# Designing a minibinder against a Flavobacteriaceae glyoxalase

The target is a glyoxalase from Flavobacteriaceae, possibly a single domain of it. Its site is mostly helical, with a hydrophobic patch among lysines and arginines.

Target sequence: MTIKKDIKSRPIINKALVSEIMTSDEKFQNATLRPIIKMKHELLIAYFEHYLAIQKFDFNELSELKKIAFIERAFSKDIQFRSEVKGMIIGHFTLEEFSMYKNFLKESNKRILNIVKERVLSTLTS

Starting design, a 66-residue minibinder: NDPNLTPDERFFQYLFGWLRDIVNGTDEAAEDEDYDAAELQRFGVAVLSALYPEQPRFLALLARIQ

Predicted structure:
Amino acid sequence: MTIKKDIKSRPIINKALVSEIMTSDEKFQNATLRPIIKMKHELLIAYFEHYLAIQKFDFNELSELKKIAFIERAFSKDIQFRSEVKGMIIGHFTLEEFSMYKNFLKESNKRILNIVKERVLSTLTS
Amino acid sequence: NDPNLTPDERFFQYLFGWLRDIVNGTDEAAEDEDYDAAELQRFGVAVLSALYPEQPRFLALLARIQ
Repeated sequence: MTIKKDIKSRPIINKALVSEIMTSDEKFQNATLRPIIKMKHELLIAYFEHYLAIQKFDFNELSELKKIAFIERAFSKDIQFRSEVKGMIIGHFTLEEFSMYKNFLKESNKRILNIVKERVLSTLTS
Repeated sequence: NDPNLTPDERFFQYLFGWLRDIVNGTDEAAEDEDYDAAELQRFGVAVLSALYPEQPRFLALLARIQ
């Protein structure tokens, strides 16, 4: 059995560069969370489109306001969906990054969900 | 879940149920660390007001909020 090494080539995000004046949780967001979420963008969108199919709404027939409301509800109400999104991001952490994540648990979970929601909104709504 | 609901009626139930749970304090997501009931309620009221301004169940809930 050949083990394929996952080449974790995370993108550089100019707007998320780390600086000395940032708090530790801001540094973690910019060094770890944003690069991973950008790397997984296509999978996250496909995962949300799968979520849409399960809900049995025709998303393309929804008005712009209904699309936004649907997405906001998914990221705010659906505990299982929220946990799945967090797991997809946390699964890319090194052990050191996971240790950092635990120090900023509340802030990191909030940032993960907000960044992913922002990408879903910008991709699937006007 | 009612097979006789139109898609629009299903969408109303989808949003209304969420707002009702927030207002009644029964939203299970409230245990999450980033939950802000006041912000979510304001959003839900704004959206339902724009989409379903004359829906009787929404108006009844809105009267309770006031």

The binder's first two helices cover the area around target Phe57, Leu65, Ala69 and Phe70, while the acidic loop between them faces target Lys77, Arg82 and Lys106. All structures and outcomes here are computed, not measured. Each step makes one or two replacements in the incumbent, the best design up to that point.

## Step 1: Tyr14Met and Glu33Asp

Tyr14, in the binder's first helix, lies against target Phe57, Phe70 and Arg73 and hydrogen-bonds to the arginine. Loop residue Glu33 touches target Lys106 and hydrogen-bonds to Asn109.

The variant is a better predicted binder and becomes the incumbent. Met14 keeps the packing without the hydrogen bonds, and Asp33 touches Lys106 and bonds to it through the backbone. Flexible methionine may fit the aromatic patch better, but this step cannot separate the replacements.

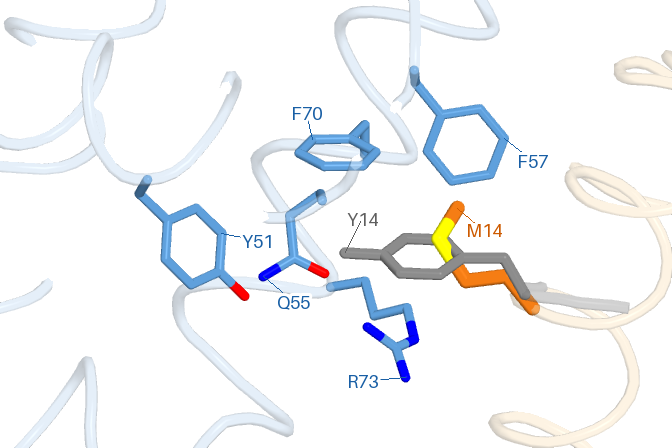
Tyr14Met, with the old side chain gray, the new one orange and target residues, including Phe57, Phe70 and Arg73, blue. In every panel, a dashed line is a polar contact in that particular model; a bond that most other predictions lack is treated as absent in the text.

## Step 2: Asp33Tyr and Val47Ala

Binder Asp33 meets target Lys106, and Val47, in the second helix, rests on target Ala69. The pair gives a poorer predicted binder and is dropped. Tyr33 touches Lys106 without the backbone hydrogen bond, Ala47 only grazes the target, and binder Arg10 leaves target Phe57. Lost negative charge or thinner packing could be responsible.

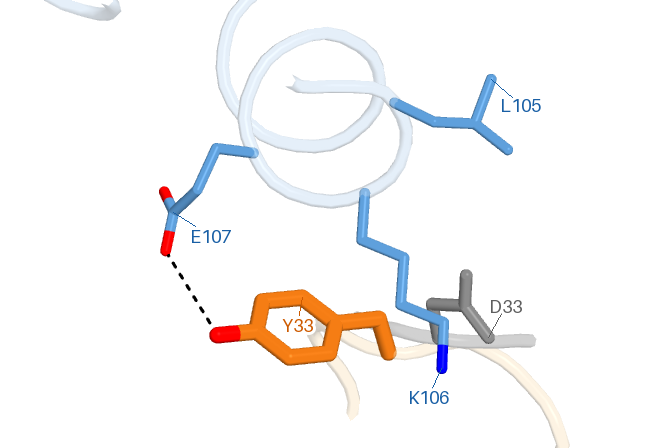
Asp33Tyr beside target Leu105, Lys106 and Glu107.

## Step 3: Asn1Gln

At the binder's N-terminus, Asn1 only brushes target Lys56. Predicted binding is about the same, so the incumbent stays. Gln1 makes equally faint contact, which probably leaves its extra length with nothing to do.

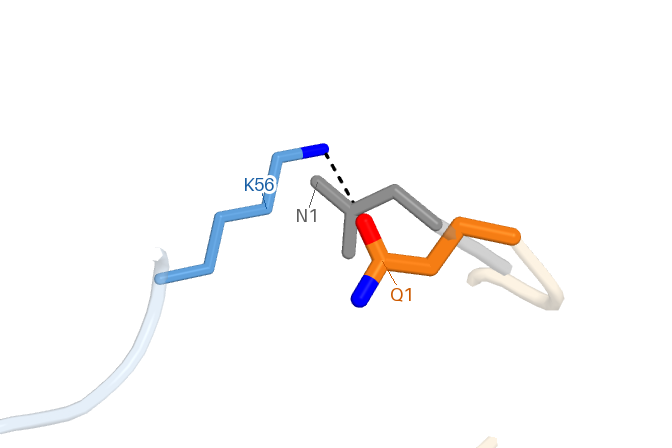
Asn1Gln near target Lys56.

## Step 4: Asp33Glu

This reversion lengthens binder Asp33, which contacts target Lys106. The result is a comparable predicted binder, and Asp33 stays. Glu33 keeps the packing but lacks the backbone hydrogen bond. Since the variant differs from the start only by Met14, the gain in step 1 appears to come from Tyr14Met.

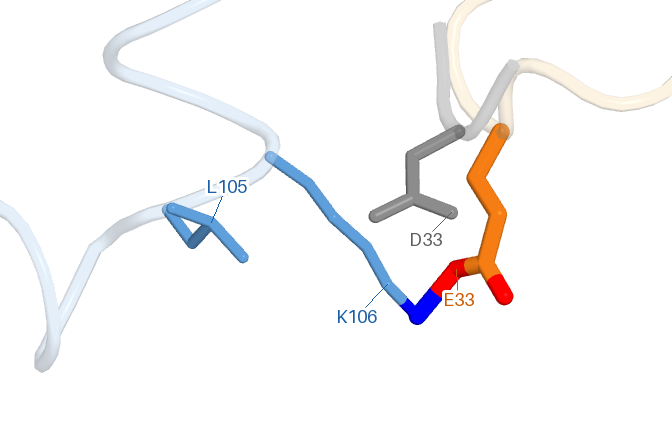
Asp33Glu beside target Leu105 and Lys106.

## Step 5: Met14Tyr and Asp33Gln

Binder Met14 sits against target Phe57, Phe70 and Arg73, and Asp33 against target Lys106. Replacing both makes a poorer predicted binder, which is set aside. Tyr14 regains its hydrogen bonds to Arg73, and Gln33 only packs against Lys106. This agrees with fit mattering more than hydrogen bonding at position 14, though the lost charge at 33 may contribute.

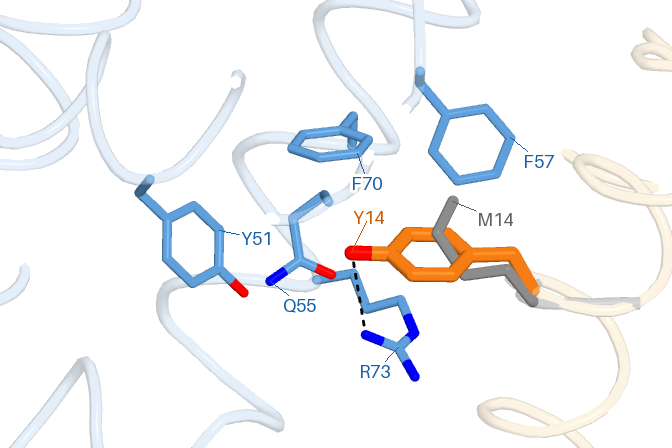
Met14Tyr among target Phe57, Phe70 and Arg73.

## Step 6: Leu40Asn

Leu40, in the binder's second helix, touches target Ser76. Predicted binding hardly moves, and leucine is retained. Asn40 hydrogen-bonds to Ser76 and the loop gains contacts, while binder Arg10 loses its bond to the backbone of target Lys56. A small polar partner like serine seems to accept either side chain.

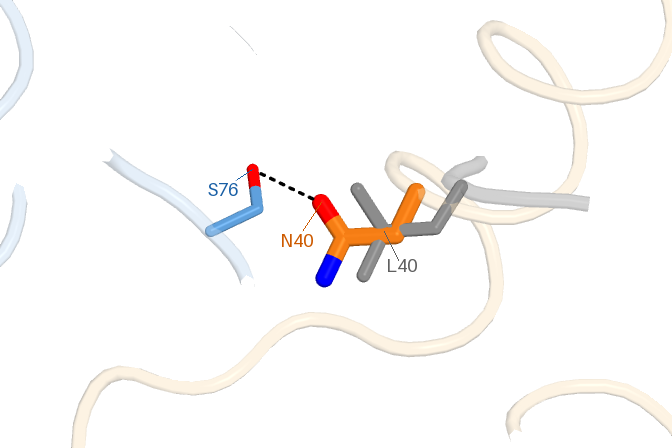
Leu40Asn beside target Ser76.

## Step 7: Leu15Phe

In the binder's first helix, Leu15 rests on target Ala69. The variant is neither a better nor a poorer predicted binder and is not kept. Phe15 reaches target Arg73 as well as Ala69, so there appears to be room for a ring but little benefit from one.

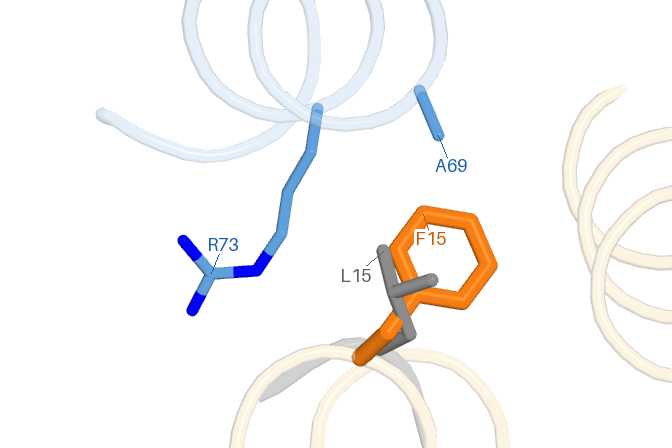
Leu15Phe with target Ala69 and Arg73.

## Step 8: Phe11Met and Asp32Tyr

Phe11, in the binder's first helix, nestles among target Phe57, Leu62, Lys66 and Phe70. Loop residue Asp32 forms a salt bridge with target Arg82.

This design is a poorer predicted binder, so the incumbent holds. Met11 no longer reaches Phe70. Tyr32 trades the salt bridge for packing against target Ile79 and Arg82 and a hydrogen bond to Ser83. Either the missing ring at 11 or the missing charge at 32 could explain the decline.

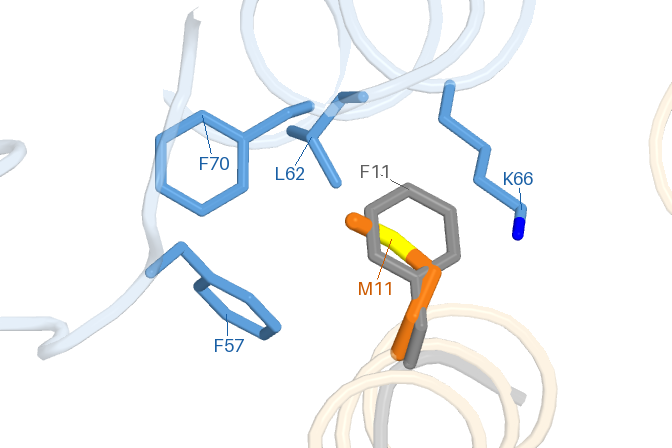
Phe11Met among target Phe57, Leu62, Lys66 and Phe70.

## Step 9: Phe11Gln and Asp27Trp

Binder Phe11 occupies the hydrophobic patch, and Asp27, in the loop, pairs with target Lys77. The outcome is a far poorer predicted binder, which is discarded. It cannot be placed reliably on the target, so its contacts are unknown. A polar amide in the patch and a bulky ring in place of an acid are both plausible causes.

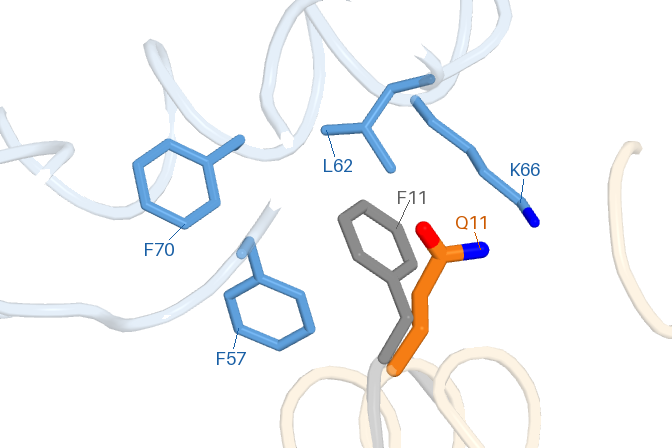
Phe11Gln, overlaid on the earlier design's pose, with target Phe57, Leu62, Lys66 and Phe70.

## Step 10: Leu51Asn

At the end of the binder's second helix, Leu51 lies against target Leu65 and Lys66. This replacement alone yields a far poorer predicted binder and is rejected. Asn51 keeps Lys66 but loses Leu65, and binder Arg10 leaves target Phe57. New contacts from binder Tyr52 to Lys66 do not make up for this, suggesting that Leu65 needs a hydrophobic partner.

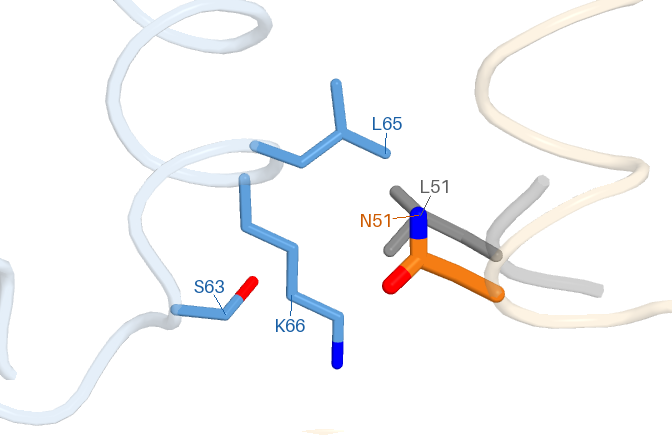
Leu51Asn beside target Ser63, Leu65 and Lys66.

## Step 11: Ser49Thr

Ser49, in the binder's second helix, has no lasting contact with the target. The variant is a similar predicted binder, and serine stays. Thr49 also remains off the interface, presumably why its added methyl group matters little.

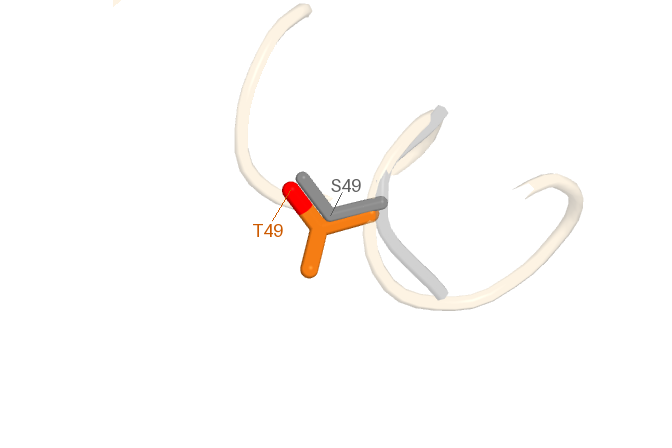
Ser49Thr, with no target residue near enough to draw.

## Step 12: Ala29Tyr

Ala29, in the binder's loop, sits against target Lys77. With tyrosine here the design is a far poorer predicted binder, and alanine remains. Tyr29 adds contact with target Ile79, but binder Trp18 loses target Ser76. The large ring may shift the loop and disturb neighbouring packing.

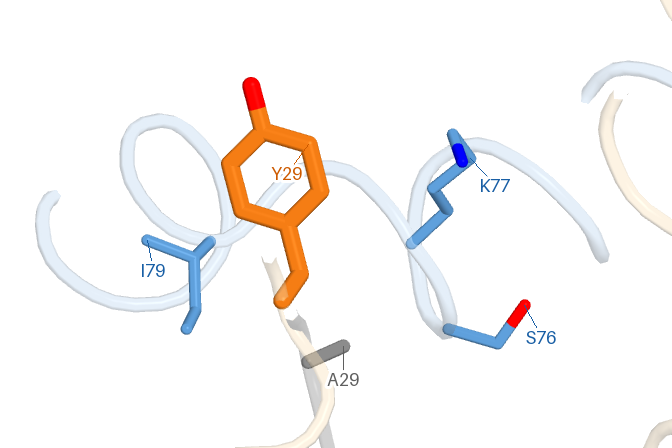
Ala29Tyr near target Ser76, Lys77 and Ile79.

## Step 13: Phe43Ser and Leu51Arg

On the binder's second helix, Phe43 covers target Ala69 and Glu72, and Leu51 meets target Leu65 and Lys66. A far poorer predicted binder results, with no dependable placement, and it is dropped. Serine probably strips away packing, while arginine would bring positive charge near Lys66. Their separate effects are unresolved.

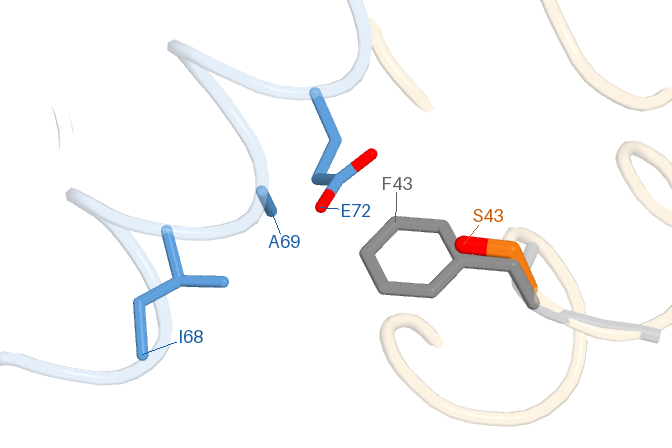
Phe43Ser, overlaid on the earlier design's pose, with target Ile68, Ala69 and Glu72.

## Step 14: Phe11Val and Asp34Glu

Binder Phe11 contacts target Phe57, Leu62, Lys66 and Phe70. Loop residue Asp34 pairs with target Arg82 and touches Lys110.

Together the replacements make a far poorer predicted binder, and neither is kept. Val11 loses Leu62 and Phe70, whereas Glu34 adds a salt bridge to target Lys86 and contact with Leu113. Short, branched valine underfilling the patch is the likelier cause, though it is not tested alone.

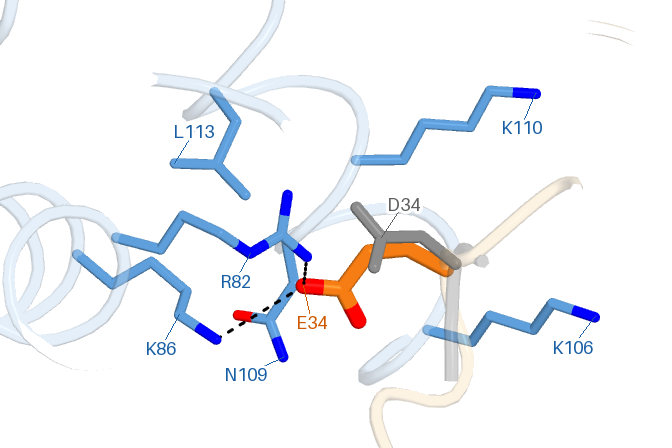
Asp34Glu among target Arg82, Lys86, Lys110 and Leu113.

## Step 15: Trp18Gln

Trp18, in the binder's first helix, spreads across target Arg73, Ser76 and Lys77. The glutamine variant is a far poorer predicted binder and is discarded. Gln18 still touches Arg73 and Lys77 and hydrogen-bonds to Ser76, yet binder Arg10, Phe11 and Met14 all lose target Phe57. The broad indole ring may therefore help seat the whole helix.

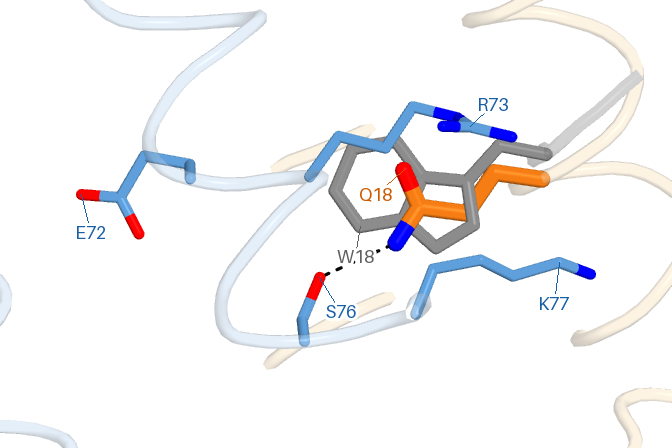
Trp18Gln with target Glu72, Arg73, Ser76 and Lys77.

## Step 16: Phe43Trp

Binder Phe43 lies over target Ala69 and Glu72. Enlarging it gives a poorer predicted binder, so phenylalanine stays. Trp43 has the same partners, but binder Val47 loses Ala69 and binder Arg10 loses its hydrogen bond to target Lys56. The bigger ring may prop the surfaces apart.

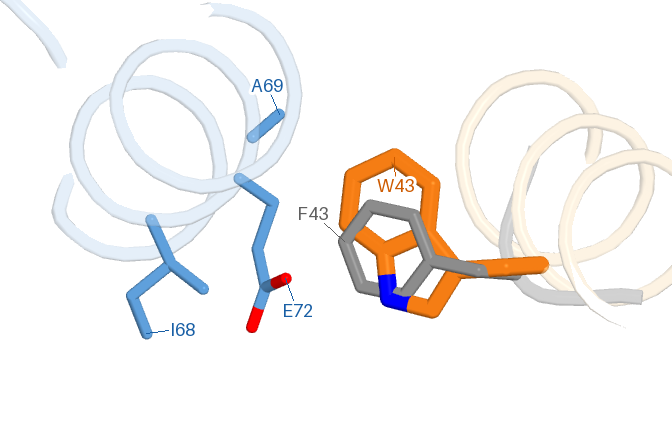
Phe43Trp beside target Ile68, Ala69 and Glu72.

## Step 17: Ala38Glu and Val47Ala

In the binder's second helix, Ala38 makes no persistent contact and Val47 touches target Ala69. Predicted binding is essentially unchanged, and the incumbent stands. Glu38 stays clear of the target and Ala47 only skims Ala69. Unless Glu38 masks a loss, valine is dispensable, which points toward Asp33Tyr as the cause in step 2.

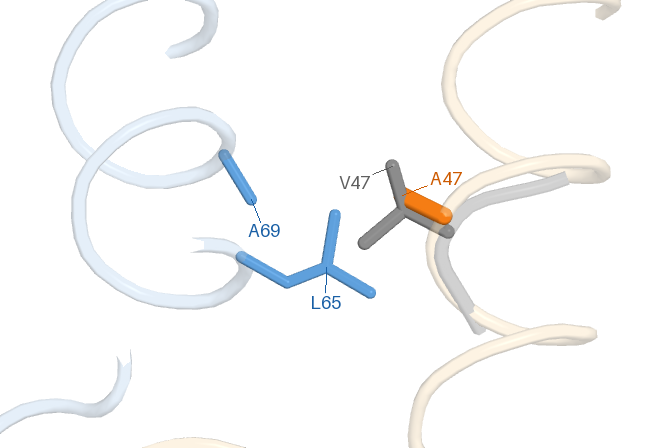
Val47Ala near target Leu65 and Ala69.

## Step 18: Asp32Glu

Asp32, in the binder's loop, forms a salt bridge with target Arg82. The variant is a better predicted binder and takes over as incumbent. Glu32 keeps that bridge, adds one to target Lys86 and packs against Ile79 and Arg82, although binder Leu40 leaves target Ser76. The extra methylene probably lets the carboxylate reach both basic side chains.

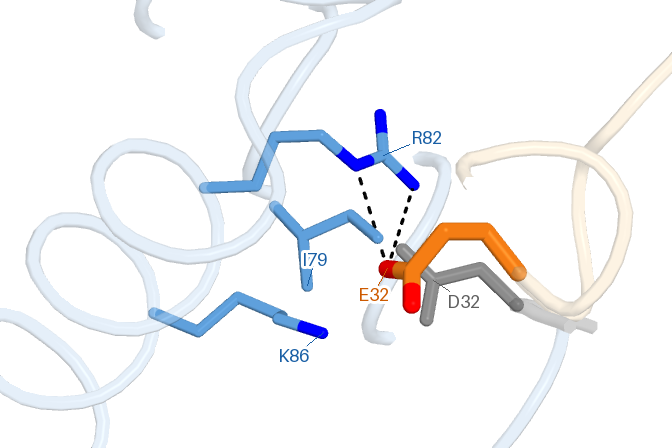
Asp32Glu with target Ile79, Arg82 and Lys86.

## Step 19: Tyr52His

Tyr52, just past the binder's second helix, makes only glancing contact with target Lys66. Histidine produces a poorer predicted binder and is not adopted. His52 has no stable target contact. Binder Asp8 loses its salt bridge to Lys66 and binder Arg10 leaves target Lys56 and Phe57, while some contacts form elsewhere. The effect may be indirect, since the contacts at position 52 do not explain it.

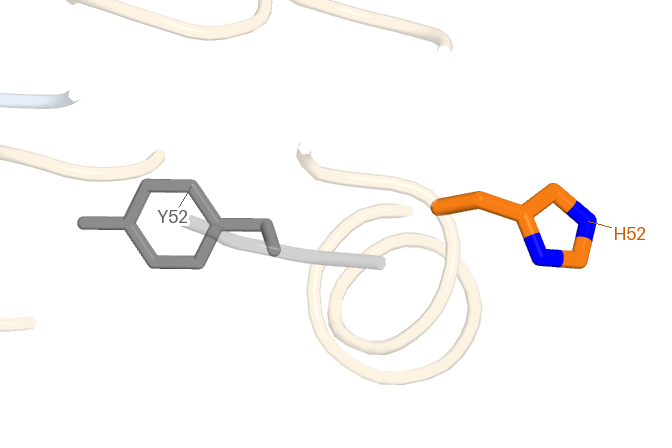
Tyr52His, with the old binder overlaid on the new pose and no target residue near enough to draw.

## The resulting design

The best design comes from step 18 and carries Tyr14Met, Asp32Glu and Glu33Asp. It is a far better predicted binder than the start, with a confidently modelled interface.

Final sequence: NDPNLTPDERFFQMLFGWLRDIVNGTDEAAEEDDYDAAELQRFGVAVLSALYPEQPRFLALLARIQ

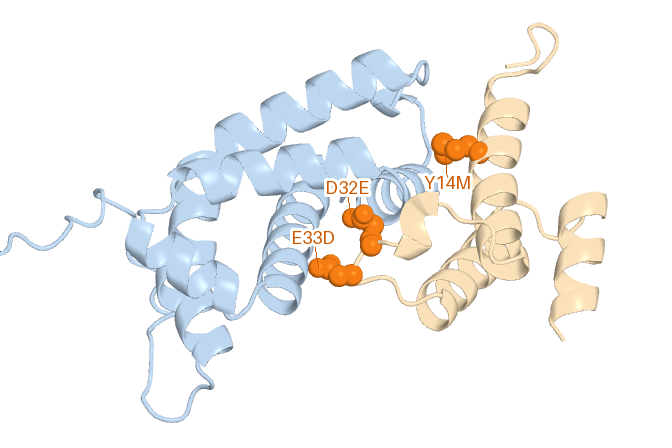
The final complex, with the target pale blue, the binder pale orange and side chains that differ from the start as orange spheres.

## What this target wants from a binder

The predictions favor closely fitted hydrophobic side chains on the binder's helices. Phe11 and Met14 cover target Phe57 and Phe70, with methionine preferred to tyrosine at 14. Binder Trp18 spans target Arg73 to Lys77, Phe43 sits over target Ala69, and Leu51 covers target Leu65.

Around this core, the predictions favor acids facing the target's basic residues. Binder Asp8 pairs with target Lys66, Asp21 and Asp27 with target Lys77, and Asp34 with target Arg82. Glutamate is preferred at binder position 32, where it also reaches target Lys86, while either acid serves at 33. Positions 1, 15, 38, 40, 47 and 49 appear to have some latitude.

The predictions disfavor polar amides at binder positions 18 and 51, tyrosine at 29, tryptophan at 43 and histidine at 52. Every variant lacking Phe11 is also a poorer predicted binder, although each carries a second replacement. Added contacts alone are an unreliable guide, because a new hydrogen bond or a larger ring can come at the cost of packing elsewhere.